# Designing a minibinder for a recombinase family protein

The target surface covered by this binder is mostly helical, with loops at its edges, and it mixes acidic side chains with small hydrophobic patches. It belongs to a recombinase family protein from a Planctomycetaceae bacterium. The binder has 81 residues and meets it through helices 1 and 4.

Target sequence: MNHKQPIRPAIYVRASSKGPVGTGAIASQVDALRARIRQDDLVLEGSFCFIDEGASGISSHRPALDRLRDQVAMGAVDRIYVHSPDRLAWNRDDYVLIIDDFQHFGIEIIFIDQALKGGPVEKPL

Starting binder: SERARYREYLRHLREQLKQGLREAVRRHGLPVSDAEIEALVSDEGFDPDSPALRELVRYLPPAYQNLYRQVRRFYHKYIAQ

Backbone model:
Amino acid sequence: MNHKQPIRPAIYVRASSKGPVGTGAIASQVDALRARIRQDDLVLEGSFCFIDEGASGISSHRPALDRLRDQVAMGAVDRIYVHSPDRLAWNRDDYVLIIDDFQHFGIEIIFIDQALKGGPVEKPL
Amino acid sequence: SERARYREYLRHLREQLKQGLREAVRRHGLPVSDAEIEALVSDEGFDPDSPALRELVRYLPPAYQNLYRQVRRFYHKYIAQ
């Protein structure tokens, strides 16, 4: 047995709407991200599903993203799955700061909207 | 150690914040030196709630204002008693 630790994935999901429409959009994103994690032969623990509901872009508050960043800083995450870049960040400045944070800790980020079969699209330098 | 990782992360966030503050000072022509900015975000005696830092944050773009809130949150949750 010479296999190292398995990759520890997390998902991040954001929906702008509240109520049944927002709940459905969240569920759809979670299902797609879980399917992609399964395709990558990884196991997602339930506590590593980070969801921000009602974050429409008029609000900067993202408590689940904050908690995800905490887990990254603690060394608990190796790869983050997100549907698309606009689910992760409000704009380019926000995107650059978030990516720089994850890149500092060597985190791989997968955006599933850009590739069906798991080719990484955004990777730390 | 866990404590060392928390301090490293806060240091990383403070470096990002410093970059934003320097750009804001330059952009708005504020009478604040690089040395003063360094002092506000330095590891030694760092106070994320200092009035001087709060005032400068007002000149930051929204993404950097979010970064400042994250710095405050992380400091109070994992660093301060």

All structures and binding effects described here are computed, not measured. Each step makes one or two substitutions in the template, meaning the best design so far, and is compared with it.

## Step 1: Q16K

Mutant Q16K shows enhanced predicted binding. On binder helix 1, Q16 hydrogen-bonds to the target's D100 and to the backbone of L97, and packs against L97. Lysine keeps the L97 contacts and forms salt bridges with D100 and D101, so the gain probably comes from placing a positive charge beside these acids. Nearby, the binder's H12 replaces its Y9 as a hydrogen-bond partner of D101. Q16K enters the template.

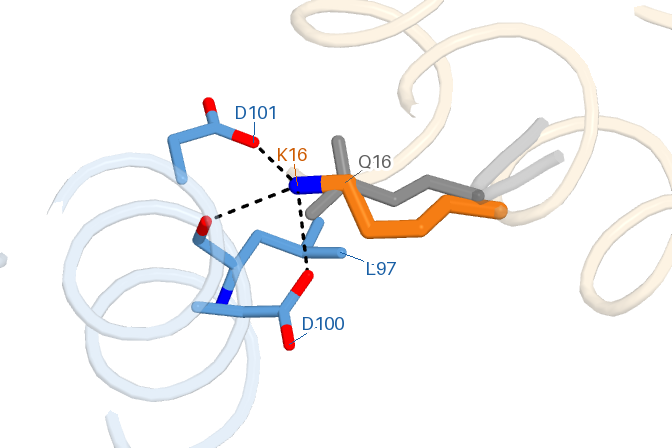
Q16K beside the target's L97, D100 and D101, with the old side chain gray, the new one orange and target residues blue. Here and below, any dashes link polar atoms that lie close in one sampled model; the description keeps to bonds found in a majority of the models.

## Step 2: P51A

Our model suggests that P51A has little effect on recognition of the target. This position lies in binder helix 3, where neither proline nor alanine makes steady contact with the target. The template is unchanged.

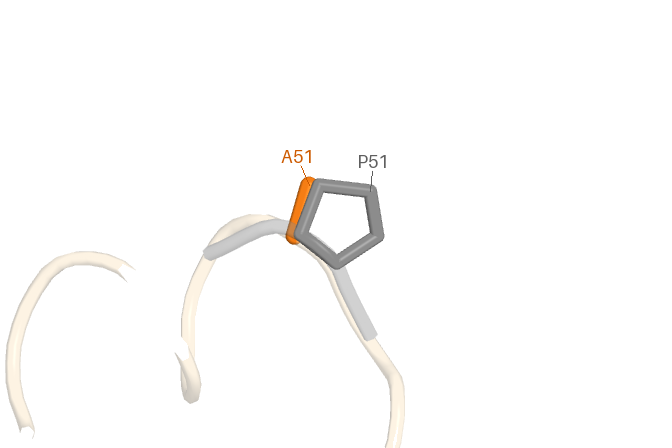
P51A, with no target residue near enough to draw.

## Step 3: R73Y and F74I

Predicted affinity for the R73Y/F74I variant goes down sharply. On binder helix 4, R73 packs against the target's D66 and forms a salt bridge with D70, while F74 rests on the target's A73. The variant cannot be placed reliably on the target, so its contacts are unknown. Losing the charge, the aromatic ring or both could be responsible, and the pair is discarded.

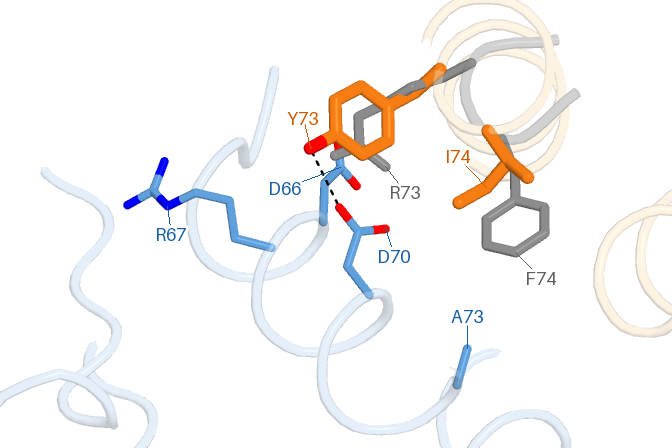
R73Y and F74I with the target's D66, R67, D70 and A73.

## Step 4: R5I and N66L

Variant R5I/N66L is predicted to be affinity-lowering. On binder helix 1, R5 hydrogen-bonds to the backbone of the target's V72 and A73 and packs against A73, M74 and F105. Isoleucine only grazes A73. On helix 4, leucine replaces the hydrogen bond from N66 to the target's I58 backbone with packing on I58. Both substitutions remove polar bonds to backbone, so either could explain the loss. Neither is kept.

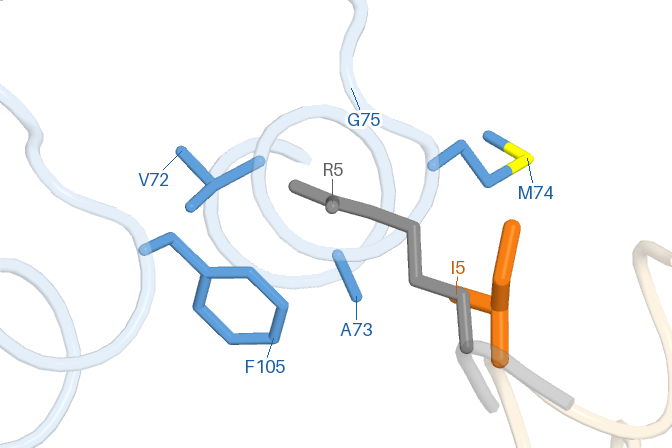
R5I near the target's V72, A73, M74, G75 and F105.

## Step 5: Y6F and R73K

Now, when it comes to Y6F with R73K, modelled binding gets worse. On binder helix 1, F6 keeps the tyrosine's packing on the target's M74 and adds A73. K73 preserves the salt bridge to the target's D70 but no longer packs on D66. The binder's R5 also loses M74, and its Q70 loses a hydrogen bond to the target's R69. Charge alone may not be enough at position 73, although Y6F could share the blame. The template stands.

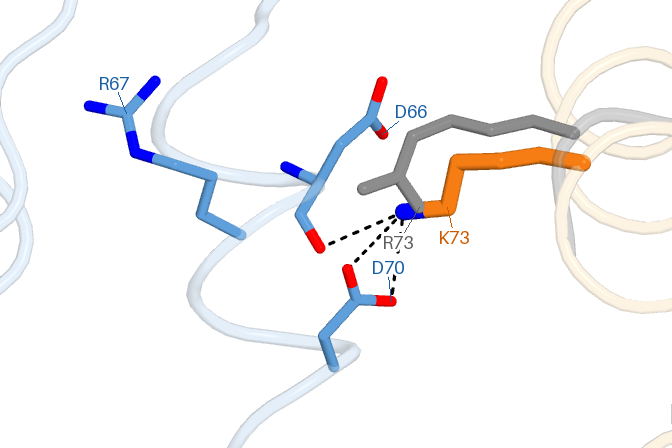
R73K beside the target's D66, R67 and D70.

## Step 6: R54K

If R54K goes ahead, the template is expected to be roughly matched as a binder. Both side chains are positive, and neither engages the target steadily from this site in binder helix 3. R54 stays.

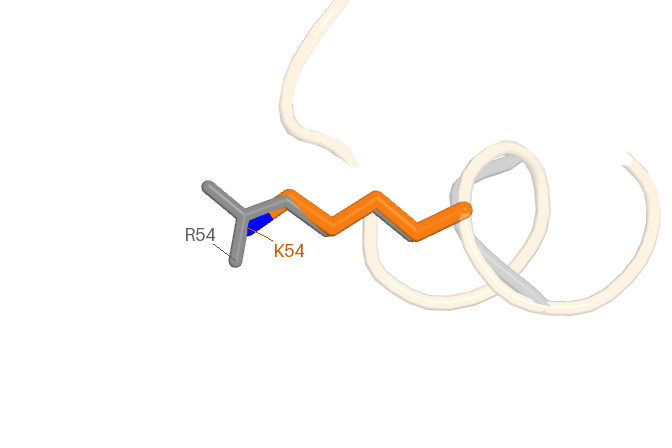
R54K, with no target residue within drawing range.

## Step 7: K16R

Mutant K16R leaves predicted binding about the same. Arginine keeps the packing and salt bridge with the target's D100, but gives up the L97 contacts and the bridge to D101. Taken with step 1, this suggests that a positive charge near D100 matters more than the exact side chain. The template retains lysine.

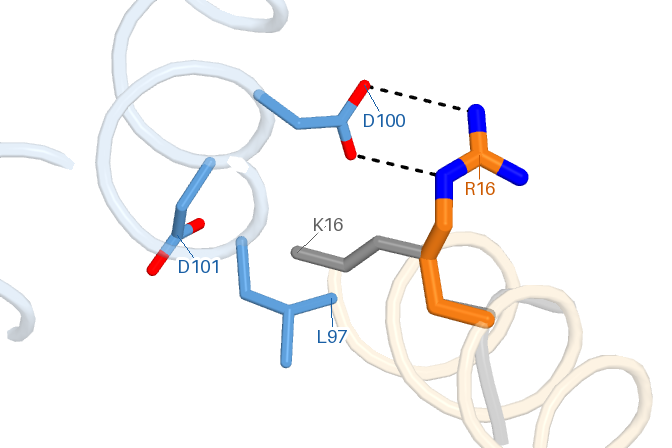
K16R with the target's L97, D100 and D101.

## Step 8: E8Y and N66F

Our model suggests that E8Y with N66F hinders recognition of the target. On binder helix 1, E8 only brushes the target's H104, whereas tyrosine hydrogen-bonds to it and packs on H104 and F105. F66 packs on the target's I58 and W90 but cannot make the asparagine's bond to the I58 backbone. The binder's H12 also loses its hydrogen bond to D100, and its Q70 the one to the target's R69. The added aromatic packing apparently fails to repay these losses, and the pair is dropped.

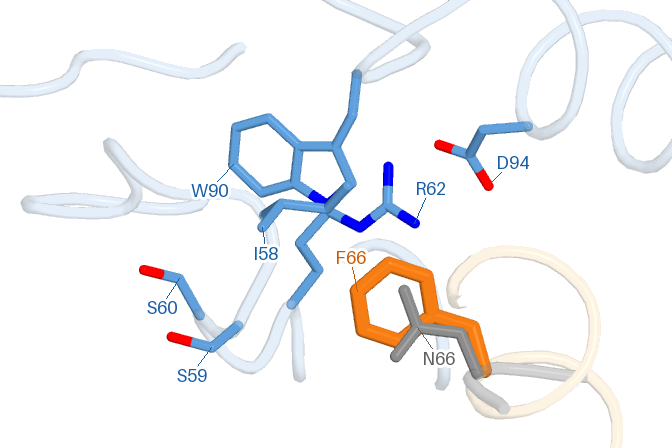
N66F among the target's I58, S59, S60, R62, W90 and D94.

## Step 9: R5K and Y64M

Predicted affinity for the R5K/Y64M variant falls steeply. Lysine keeps the charge of R5 but loses its backbone hydrogen bonds, retaining only a faint contact with the target's M74. On binder helix 4, M64 packs on the target's L97 as the tyrosine does. The contacts point toward the loss of arginine's longer, branched end, though Y64M is not tested alone. Neither is carried forward.

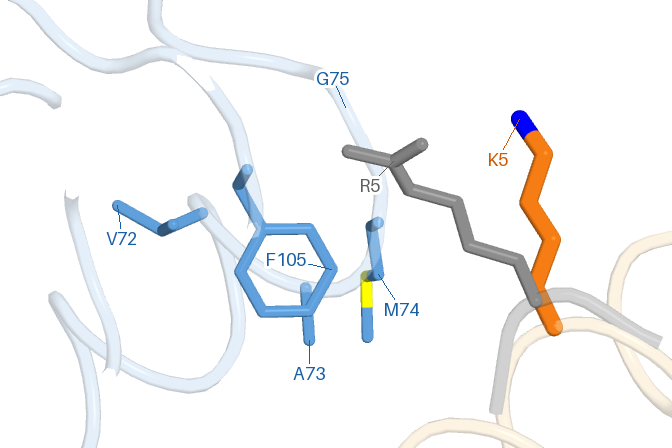
R5K beside the target's V72, A73, M74, G75 and F105.

## Step 10: R5Y

Variant R5Y is predicted to be strongly affinity-lowering. Tyrosine packs on the target's M74 and G75, but loses the packing on A73 and F105 and the bonds to the V72 and A73 backbone. This single substitution isolates position 5. Arginine probably suits it because it can donate hydrogen bonds to backbone carbonyls at the end of a target helix while lying against hydrophobic neighbors. R5 stays.

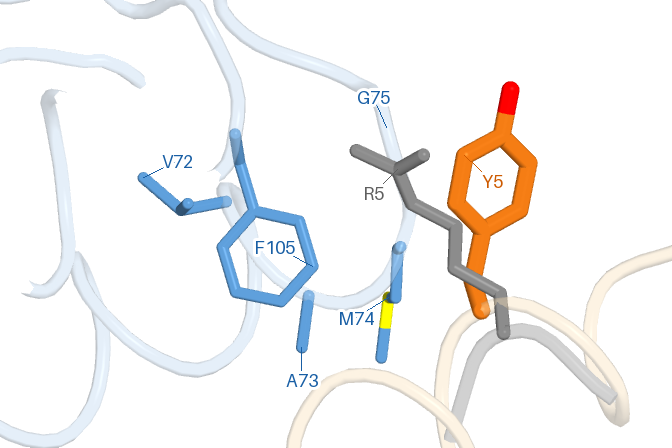
R5Y with the target's V72, A73, M74, G75 and F105.

## Step 11: E8N

Now, when it comes to E8N, modelled binding stays about where it was. Asparagine, like glutamate, makes only glancing contact with the target's H104, so the negative charge here seems dispensable. The template keeps E8.

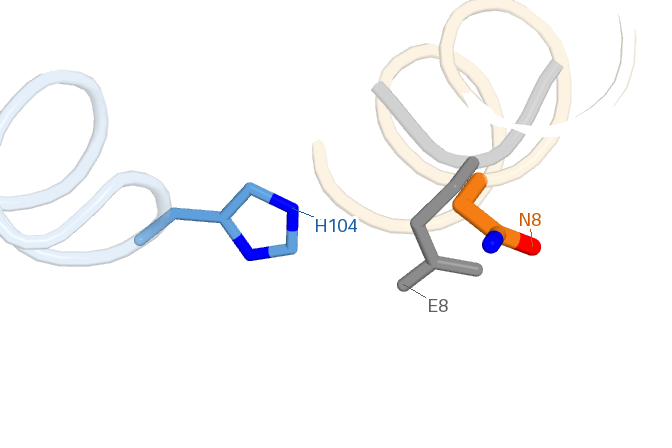
E8N next to the target's H104.

## Step 12: R5Y and Y78F

If R5Y and Y78F go ahead, the template is expected to remain the better binder. Here Y5 packs on the target's A73 and F105, again without the arginine's backbone bonds. On binder helix 4, F78 still packs on the target's D70 but loses the tyrosine's hydrogen bond to it and the contact with M74. The drop is milder than for R5Y alone, which the contacts do not clearly explain. Both substitutions are set aside.

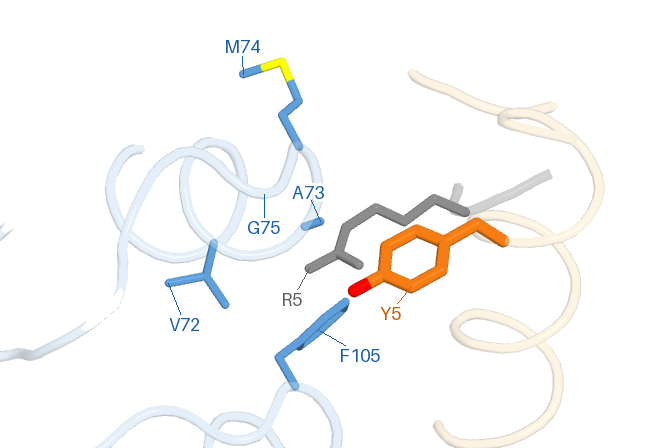
R5Y near the target's V72, A73, M74, G75 and F105.

## Step 13: E38D

Mutant E38D has essentially preserved predicted binding. The substitution shortens an acidic side chain in binder helix 2, and neither version has lasting contact with the target. It is not adopted.

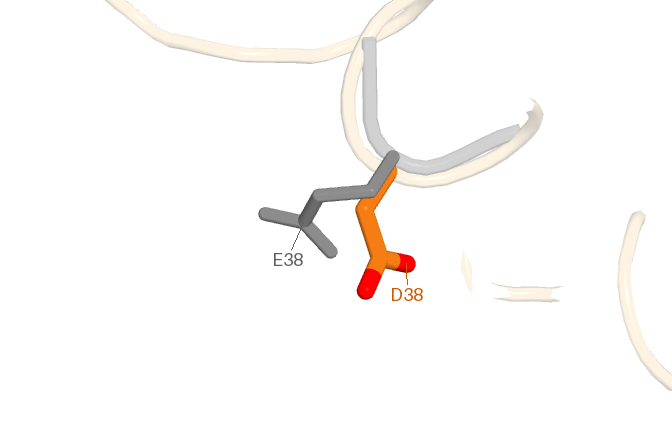
E38D, with no target residue close enough to show.

## Step 14: Y9V and H12S

Our model suggests that Y9V with H12S severely hinders recognition of the target. On binder helix 1, Y9 packs on the target's A73, D101 and F105, while H12 hydrogen-bonds to D100, D101 and H104. With both rings replaced by small side chains, no reliable binding arrangement emerges. Valine and serine are probably too short to span this patch, but their effects cannot be separated. The template stands.

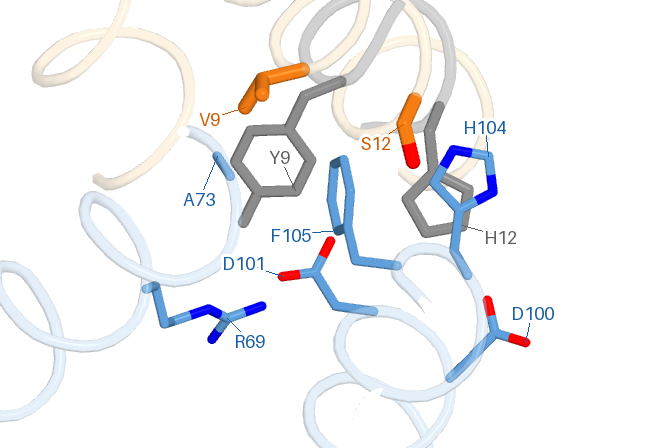
Y9V and H12S with the target's R69, A73, D100, D101, H104 and F105.

## Step 15: K77Y and Y78N

Predicted affinity for the K77Y/Y78N variant goes far down. On binder helix 4, K77 forms a salt bridge with the target's D70, whereas tyrosine finds no steady partner. N78 keeps a hydrogen bond to D70 but loses the ring's packing on D70 and M74. That bond alone evidently does not make up for the lost charge and packing, and the pair is rejected.

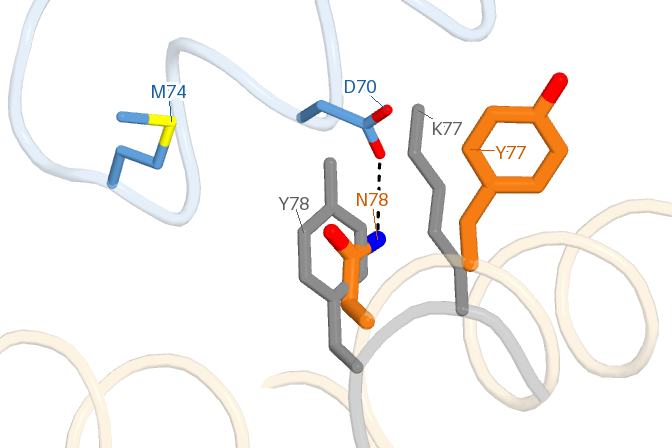
K77Y and Y78N beside the target's D70 and M74.

## Step 16: E2R and Q70Y

Variant E2R/Q70Y is predicted to be affinity-enhancing. On binder helix 4, Q70 hydrogen-bonds to and packs on the target's R69. Tyrosine gives up that bond, but packs on the target's D66 and R69 and hydrogen-bonds to both the side chain and backbone of D70. The binder's Y9 also takes back the D101 bond from H12. Position 2, in helix 1, has no steady target contact before or after.

The contacts make Q70Y the likelier contributor, although E2R could help through longer-range attraction to the acidic surface. Both enter the template.

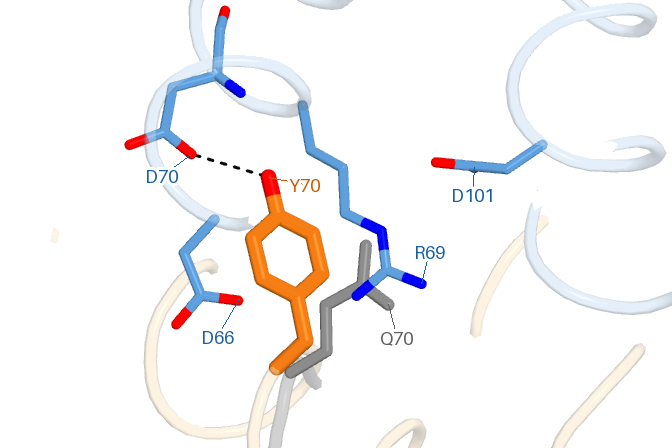
Q70Y among the target's D66, R69, D70 and D101.

## Step 17: Y9L

Now, when it comes to Y9L, modelled binding gets worse. Leucine still packs on the target's F105, but loses the tyrosine's packing on A73 and D101 and its hydrogen bond to D101. The binder's R5 also loses packing on A73, while its E8 gains contact with H104. Hydrophobicity alone seems insufficient at a site where a ring and hydroxyl can serve both nonpolar and acidic partners. Y9 stays.

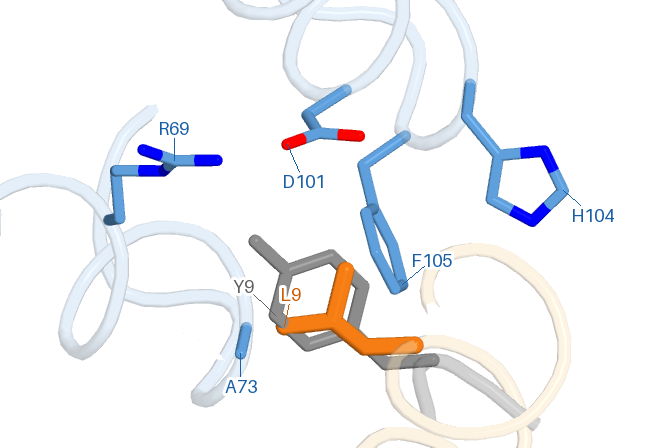
Y9L with the target's R69, A73, D101, H104 and F105.

## The final design

The best design is the template from step 16, carrying E2R, Q16K and Q70Y. Its predicted binding is far better than that of the starting binder, and its interface is modelled with confidence.

Final binder: SRRARYREYLRHLREKLKQGLREAVRRHGLPVSDAEIEALVSDEGFDPDSPALRELVRYLPPAYQNLYRYVRRFYHKYIAQ

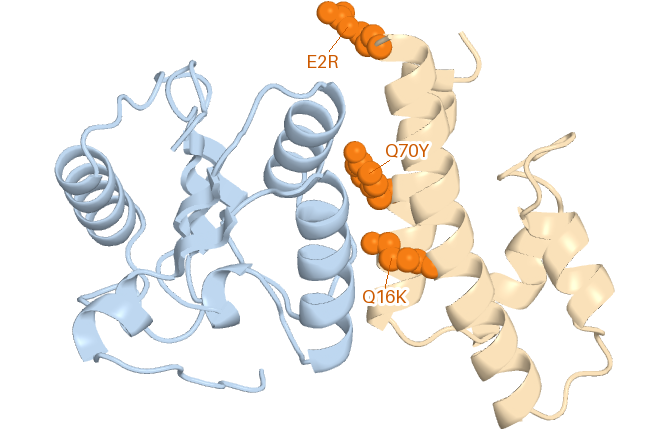
The final complex, with the target pale blue, the binder pale orange and side chains that differ from the start as orange spheres.

## What this target wants from a binder

On binder helix 1, the predictions favor arginine at position 5, bonding to the target's V72 and A73 backbone, and tyrosine at position 9, spanning A73, D101 and F105. Position 16 does best with a positive charge near the target's D100, from lysine or arginine. Single substitutions support all three preferences. H12 adds hydrogen bonds to D100 and H104, though it is never changed alone.

On binder helix 4, the favored arrangement surrounds the target's D70 with the positive charges of R73 and K77 and the hydroxyl-bearing rings of Y70 and Y78. Alongside them, F74 covers the target's A73 and N66 bonds to its I58 backbone. These preferences are less certain because they come from paired substitutions.

The predictions argue against trading backbone hydrogen bonds for hydrophobic bulk, shrinking the interface rings, or removing positive charges that face the target's acids. The substitutions tried at binder positions 38, 51 and 54, away from the interface, make little predicted difference.